# Reading a nanobody interface with RidA, swap by swap

Our target is the enamine deaminase RidA (YjgF/YER057c/UK114 family) from Alphaproteobacteria: MIRHHLKSADAQGLSAVRSSSIAVVNGTAHMTVIPPLPIRHDQTAAEQAAAIFQEIERRLESVGSSKSRIAHITIWLSHLMYFQEVTEVWNEWVDPANPPVRACAQVNLANKNLKVEMIVVADAS

Our starting binder is a 124-residue nanobody: EVQLLESGGGEVQPGGSLRLSCAASGFTVGESWMSWYRQAPGKQREWVSYIFRSGWTKYAESVKGRFTISRDNAKNTLYLQMSSLRAEDTAVYYCAKLLFSPSESENGFELLVWGQGTLVTVKP

The two are predicted to dock like this:
């Protein structure tokens, strides 16, 4: 059993791409999150990460989940120079009793202003 | 309930120094990611510096080596020590606290809570 939650189209960046905001399959939630559009070149990686964490929590709440029920977060950075500041934001945000499994890597991202993108898997049963 | 009050701005000659303060209430500065931003006349607000809960700091390239962010947790106060000031540093300086969850924001989309700002003017 799978449910898809549609997202609004946006005219900037990746706005024309049809994709779900969140999909729930057999009680497991899946999402990929970037900062809200527009993604400005003057945003720091820390600001992008914080905006992503707010969006993660909003989407999890919409399916009856929470940050304490996240199983896995994969973090894509456009450059390793952002690793420490994104890790600082992560350590302030994460539920210290229920931290997700984490992977973090440098990846060529699909938008020149995008410094951080995250992939999230959570329990939504 | 979160409140931030900046002070310490004023006029200064090029090459001079100022220390800005941000008195905080409703949360603990030492357990929070804190920042300074500034807005020059006719320009967008820009990031100046961070201090994270761990004490790790980061600076915008334009202020590296001239500005130092710090905090006094006993006074619940954030500081920005500015030295070697230049005309391009003229701006309203804002203290800010970063938000992480939608429930911390009035409309669910706010990333930051801001103070009212303090004006720094570096004479030409």
């Amino acid at each position: 059993m799978i449910r898809h939650h549609l997202k609004s189209a946006d005219a900037q960046g990746l706005s024309a791409v049809r994709s779900s905001s969140i999909a729930v399959v057999n009680g497991t939630a899946h999402m990929t999150v970037i900062p809200p559009l527009p993604i400005r070149h003057d945003q720091t990686a820390a600001e992008q990460a914080a905006a992503i964490f707010q969006e993660i929590e909003r989407r999890l709440e919409s399916v009856g989940s929470s940050k304490s029920r996240i199983a896995h977060i994969t973090i894509w950075l456009s450059h390793l120079m952002y690793f420490q500041e994104v890790t600082e934001v992560w350590n302030e945000w994460v539920d210290p009793a229920n931290p997700p499994v984490r992977a973090c890597a440098q990846v060529n991202l699909a938008n020149k202003n995008l410094k951080v993108e995250m992939i999230v898997v959570a329990d939504a049963s | 309930e979160v409140q931030l009050l900046e002070s310490g701005g004023g006029e200064v000659q090029p090459g001079g120094s100022l220390r800005l303060s941000c008195a905080a209430s409703g949360f603990t500065v030492g357990e929070s990611w804190m920042s300074w931003y500034r807005q020059a006349p006719g320009k967008q607000r820009e990031w100046v510096s961070y201090i994270f809960r761990s004490g790790w700091t980061k600076y915008a390239e334009s202020v590296k080596g001239r500005f130092t962010i710090s905090r006094d947790n006993a006074k619940n106060t954030l500081y920005l020590q500015m030295s070697s000031l230049r005309a391009e540093d003229t701006a309203v300086y804002y203290c800010a606290k970063l938000l992480f969850s939608p429930s911390e924001s009035e409309n669910g989309f706010e990333l930051l809570v801001w103070g009212q700002g303090t004006l720094v003017t570096v004479k030409p």

The site is mostly helical. Target residues A46, A50, A51, V89 and W93 offer a nonpolar surface, with polar T44 and Q54 and acidic E47, E85, E88 and E92 alongside. The nanobody meets it with all three CDR loops and some framework. I number each chain sequentially, without an antibody scheme.

Every structure and binding effect here is a model's prediction, so please don't take any as an experimental finding. Each variant is built on the best design so far, which I'll call the template.

## 1. F52L

We begin in CDR2, where binder F52 rests against target E88. Here is the call for F52L: predicted binding is down, by a lot.

The variant has no reliable pose, so I have no new contacts to describe. Leucine keeps the greasy character, which suggests that the ring's size or flatness matters. We keep F52.

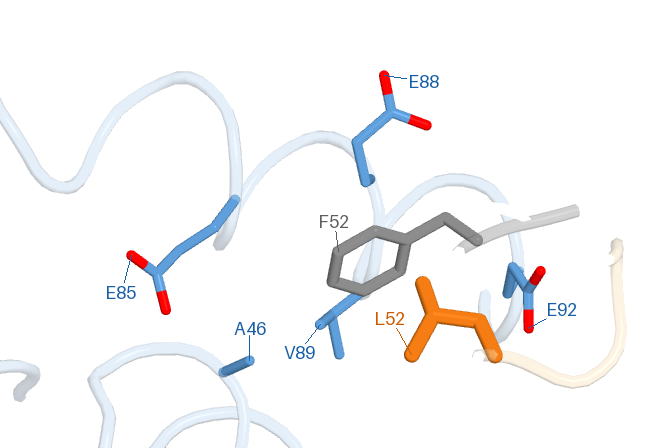
F52L, with the old side chain gray, the new one orange, and target A46, E85, E88, V89 and E92 blue. In every panel, a dashed line is a polar contact in that particular model; the text goes by what most predictions agree on, which may be fewer bonds.

## 2. L112F

Binder L112, in CDR3, has no consistent contact with the target. If I had to sum up the prediction for L112F in a word, it'd be better.

The new ring only grazes target E47, too little to explain the gain. F112 joins the template.

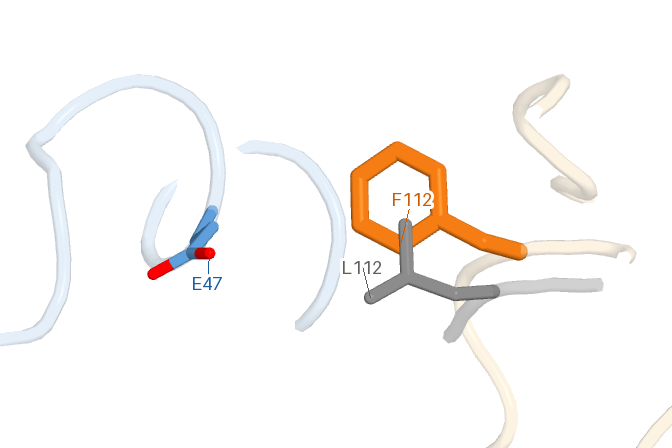
L112F beside target E47.

## 3. E110L

Nearby, binder E110 makes a backbone hydrogen bond to target Q54. Predicted engagement of the target by the E110L variant intensifies.

Leucine settles against target E47, A50 and A51. Meanwhile, binder L99 loses its backbone bond to Q54, and binder Y37 and L111 lose their packing against E47 and A50, respectively. My inference is that removing a negative charge helps beside this acidic surface. We carry L110 forward.

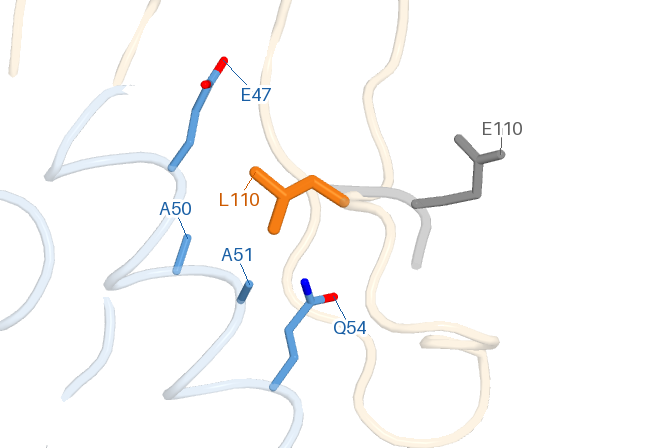
E110L with target E47, A50, A51 and Q54.

## 4. S105H

Binder S105, also in CDR3, lies against target Q54. In the S105H variant, the modelled interaction with the target is about as strong as before.

Histidine finds no lasting contact, while binder L99 regains its backbone bond to Q54. Those changes may cancel, or this side chain may matter little. S105 stays.

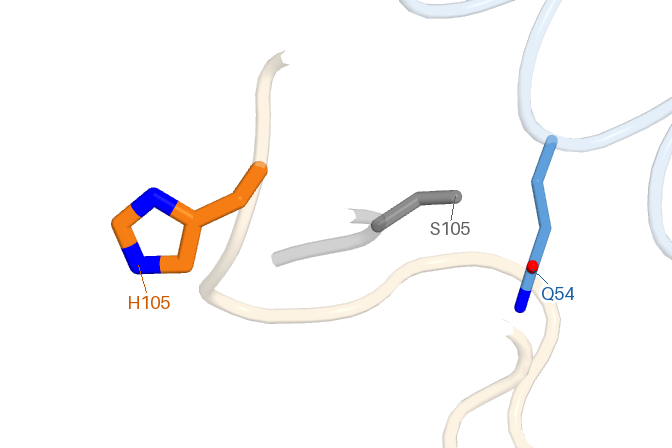
S105H near target Q54.

## 5. W33I+F109G

Binder W33, in CDR1, touches target A46, A50 and V89 and makes a backbone hydrogen bond to E92. Binder F109, in CDR3, just brushes Q54. The complex with the W33I+F109G variant is predicted to hold together more tightly than the template's.

I33 sits on target V89 and E92, and G109 skims Q54 and R58. Binder R53 gains packing and a salt bridge with E92, and binder L98 reaches A46. Binder F52, K58 and L110 lose packing against V89, E85 and E47, respectively. Shedding bulk may let the loops reseat, but I can't credit either swap alone. Both enter the template.

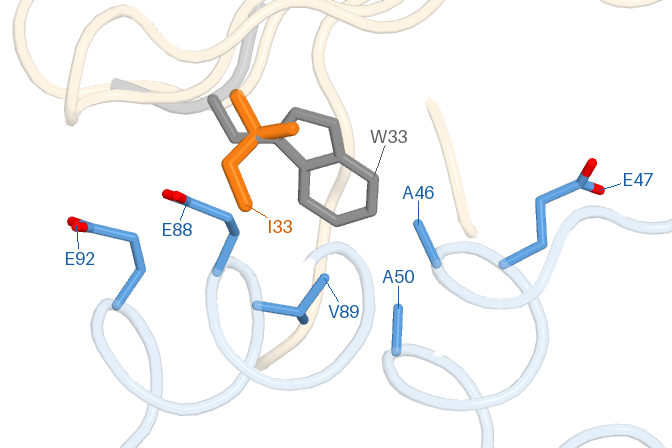
W33I among target A46, E47, A50, E88, V89 and E92.

## 6. F100L

In CDR3, binder F100 leans on target A50, E92 and W93. Here is the call for F100L: computed binding is up.

Leucine keeps those partners and adds target V89. A smaller aliphatic side chain probably fits this patch more comfortably than a rigid ring. We take L100 with us.

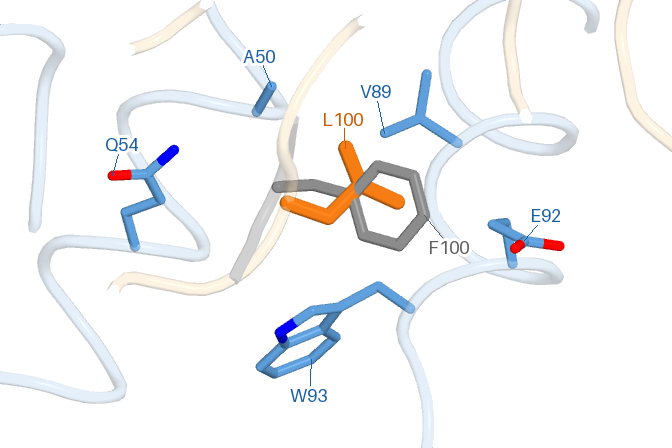
F100L with target A50, Q54, V89, E92 and W93.

## 7. L98K

Binder L98, in CDR3, now covers target A46 and A50. My word for the L98K prediction is worse, and by a wide margin.

No dependable pose emerges. The likely trouble is burying a charge against alanines, whose methyl groups cannot replace the water that lysine gives up. The template keeps L98.

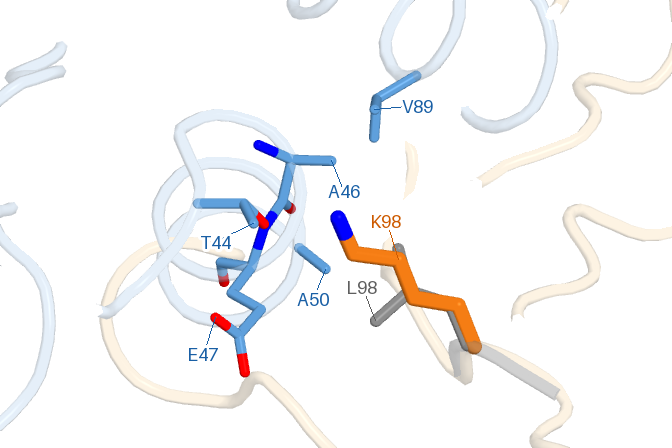
L98K laid onto the template's pose, with target T44, A46, E47, A50 and V89.

## 8. F52D

Back to binder F52, which at this point touches target A46 and E88. Predicted engagement by the F52D variant wanes sharply.

The model cannot place this binder with confidence. Aspartate removes the ring and would put an acid beside E88. Since neutral leucine also fares badly, I suspect that losing the ring is damaging enough, with repulsion an added cost. F52 remains.

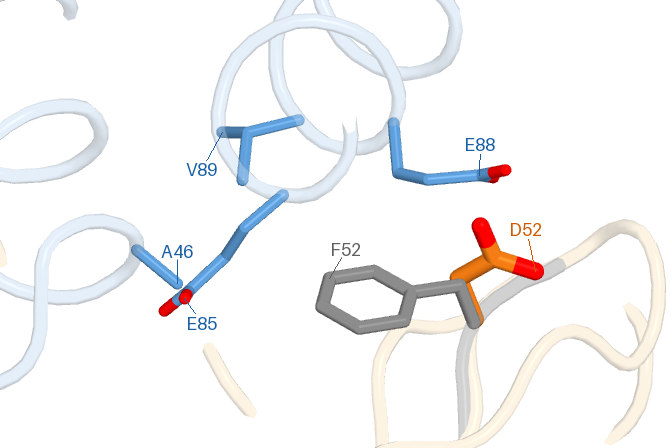
F52D overlaid on the template's pose, near target A46, E85, E88 and V89.

## 9. L100V

Binder L100 contacts target A50, V89, E92 and W93. In the L100V variant, the predicted strength of the interaction is roughly preserved.

The shorter valine reaches only E92 and W93. So the V89 contact probably isn't what puts leucine ahead of phenylalanine; a compact, nonpolar shape better fits both results. We stay with L100.

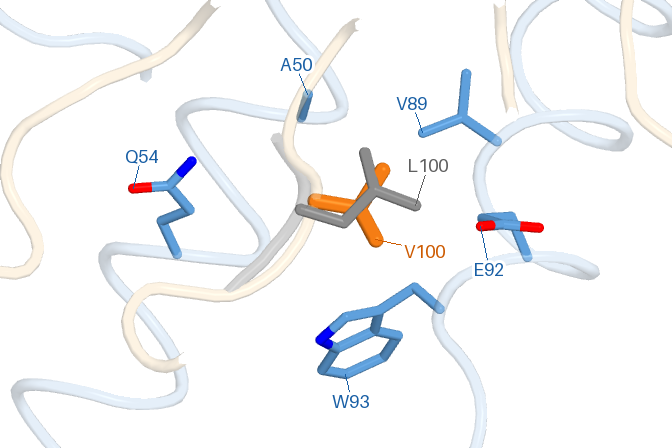
L100V facing target A50, Q54, V89, E92 and W93.

## 10. R53K+P102L

Binder R53, in CDR2, forms a salt bridge with target E92, while P102, in CDR3, lies along target Q54, E57 and R58. The R53K+P102L variant is expected to bind about as tightly as the template.

K53 hardly reaches E92. L102 rests on E57 and R58 and adds a backbone hydrogen bond to E57, while binder F52 slips off A46. Gains may offset losses, though the pair can't establish that. Neither swap is kept.

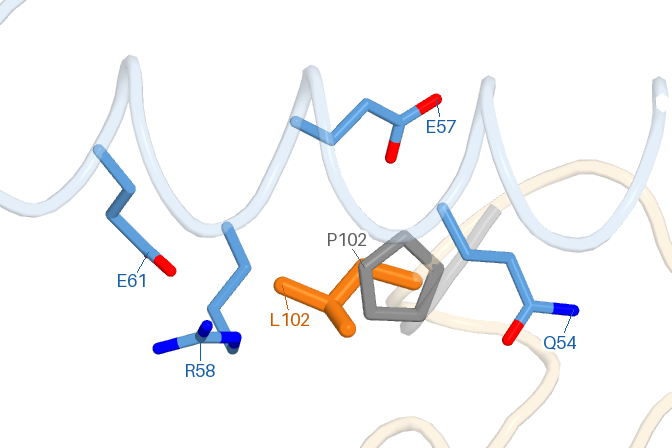
P102L alongside target Q54, E57, R58 and E61.

## 11. L110T

In the current template, binder L110 holds the target only through a backbone hydrogen bond to Q54. In a word, the prediction for L110T is neutral.

Threonine makes the same bond, which needs no particular side chain. That fits the idea that losing glutamate matters more here than gaining leucine. L110 stays.

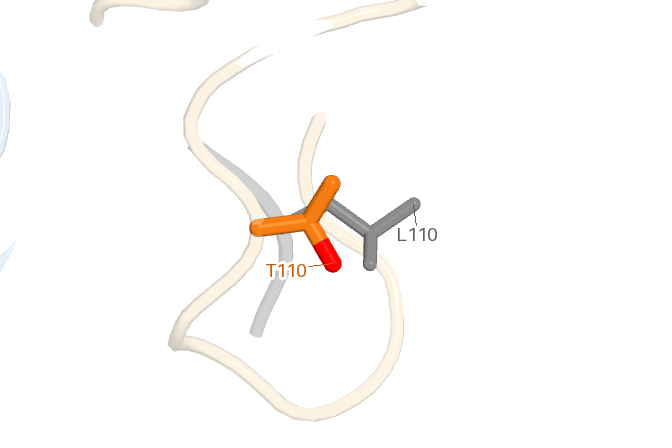
L110T, with no target residue close enough to draw.

## 12. E31N

Over in CDR1, binder E31 makes only glancing contact with target E92. Modelled engagement by the E31N variant persists essentially unchanged.

Asparagine's contact is just as faint, so this position is probably too peripheral for its charge to count. We retain E31.

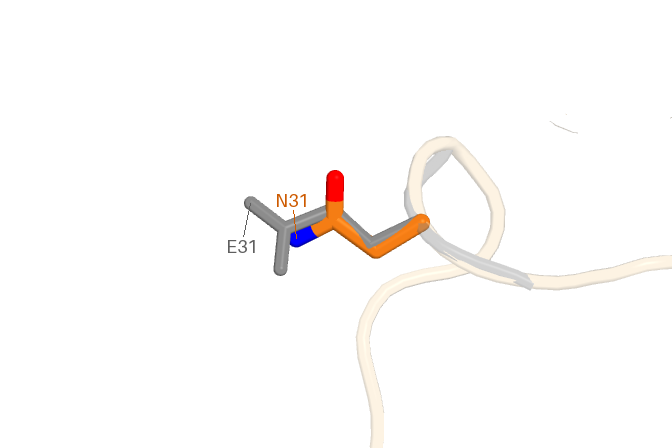
E31N, with no target residue within drawing range.

## 13. F52K+W56S

Both of these binder positions are in CDR2: F52 touches target A46 and E88, and W56 spreads across Q84, E85 and E88. In the F52K+W56S variant, the predicted interaction is greatly weakened.

There is no trustworthy pose to inspect. You might expect lysine to suit the glutamates, but broad rings lying along their carbon chains seem to be worth more. I can't isolate the role of W56, since other F52 swaps are very costly alone. Both rings stay.

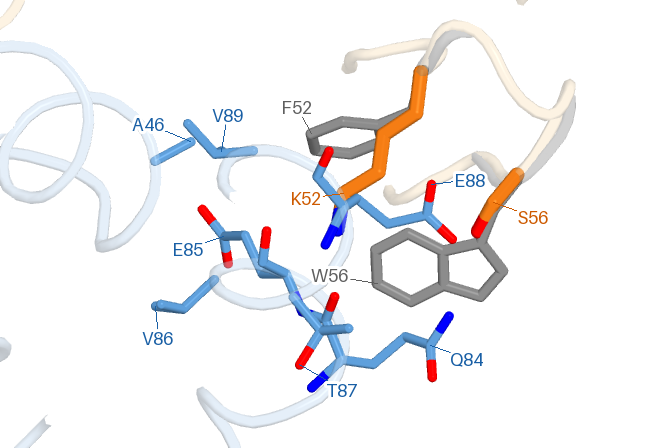
F52K+W56S laid onto the template's pose, with target A46 and Q84 through V89.

## 14. L98W

We return to binder L98, seated on target A46 and A50. Here is the call for L98W: predicted binding is down.

Tryptophan keeps both alanines and adds target E47. Binder Y37 gains packing against E47, but binder L111 loses it, and F52 loses A46. The large ring plausibly crowds its neighbours, so we keep leucine.

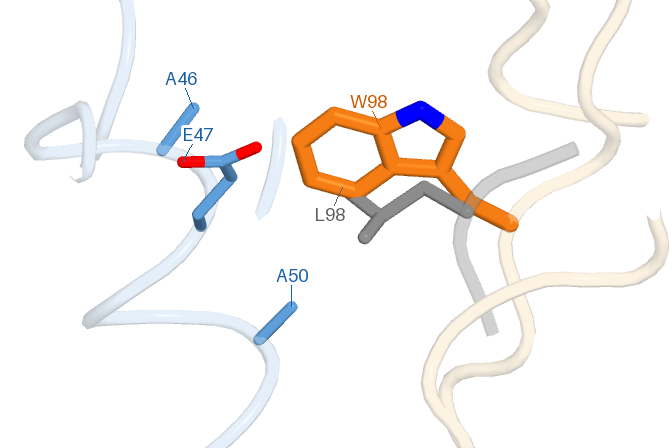
L98W against target A46, E47 and A50.

## 15. I33T+Y50D

Binder I33 touches target V89 and E92. Binder Y50, in CDR2, rests on T44 and A46 and hydrogen-bonds to T44. If I had to sum up the prediction for I33T+Y50D, it'd be much worse.

The model settles on no convincing pose. Both swaps remove nonpolar surface, and aspartate brings another acid to an acidic site. Either or both could be responsible, and neither is kept.

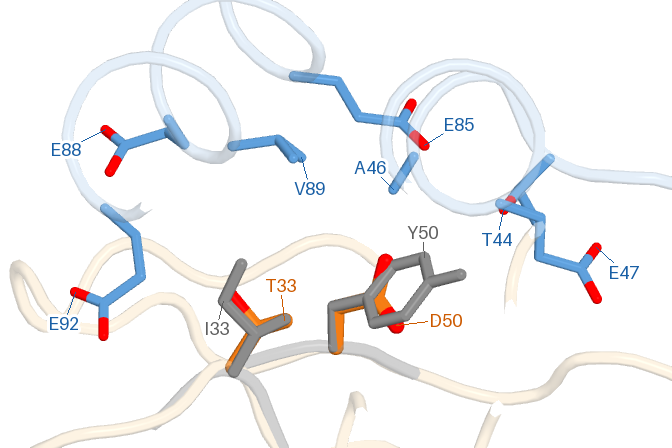
I33T+Y50D superimposed on the template's pose, with target residues including T44, A46, V89 and E92.

## 16. E31G

Binder E31, you'll recall, only brushes target E92. Computed engagement by the E31G variant holds about level.

Glycine barely meets E92 either. Together with the asparagine result, this suggests that the side chain contributes little. The template is unchanged.

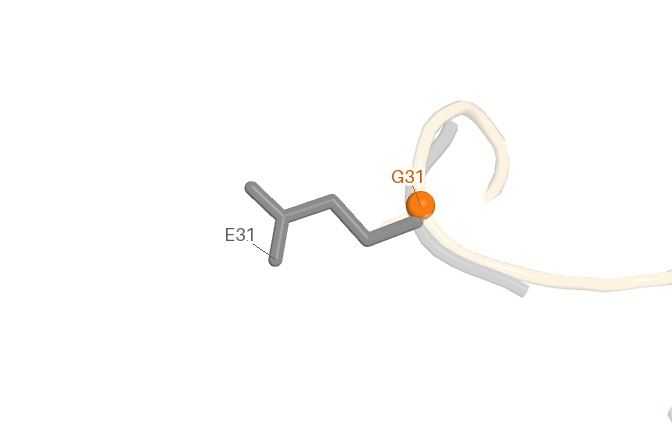
E31G, with no target residue near enough to show.

## What this target asks of a binder

The best design carries W33I+F100L+F109G+E110L+L112F and is predicted to bind far better than the start: EVQLLESGGGEVQPGGSLRLSCAASGFTVGESIMSWYRQAPGKQREWVSYIFRSGWTKYAESVKGRFTISRDNAKNTLYLQMSSLRAEDTAVYYCAKLLLSPSESENGGLLFVWGQGTLVTVKP

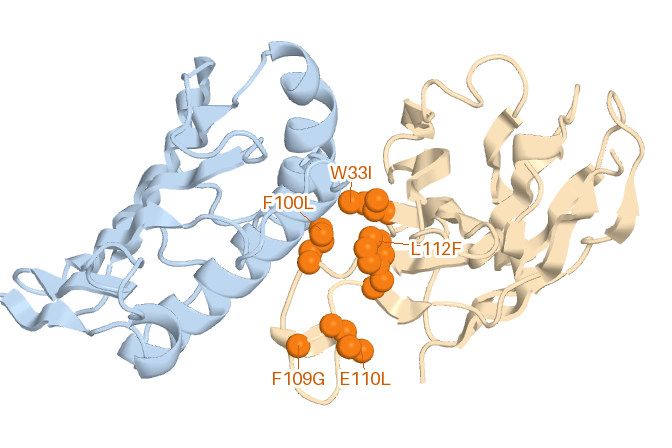
The whole final complex, with the target pale blue, the binder pale orange, and side chains that differ from the start as orange spheres.

So what should you take away? The predictions favor modest aliphatic side chains over the target's nonpolar patch: leucine at binder 98 against A46 and A50, and leucine or valine at 100 against E92 and W93. Binder I33 fits that picture, though its gain comes paired with G109.

In CDR2 they favor aromatics, most clearly F52; the evidence for Y50 and W56 comes from paired swaps. Around these, the modelled interface pairs binder R53 and K58 with target E92 and E85, and CDR3 makes backbone bonds to Q54 and R58. The predictions also prefer an uncharged residue at binder 110 and phenylalanine over leucine at 112, while 31 and 105 tolerate the swaps tried.

On this evidence, avoid removing the ring at binder 52, putting charge or extra bulk at 98, or making 33 and 50 more polar together.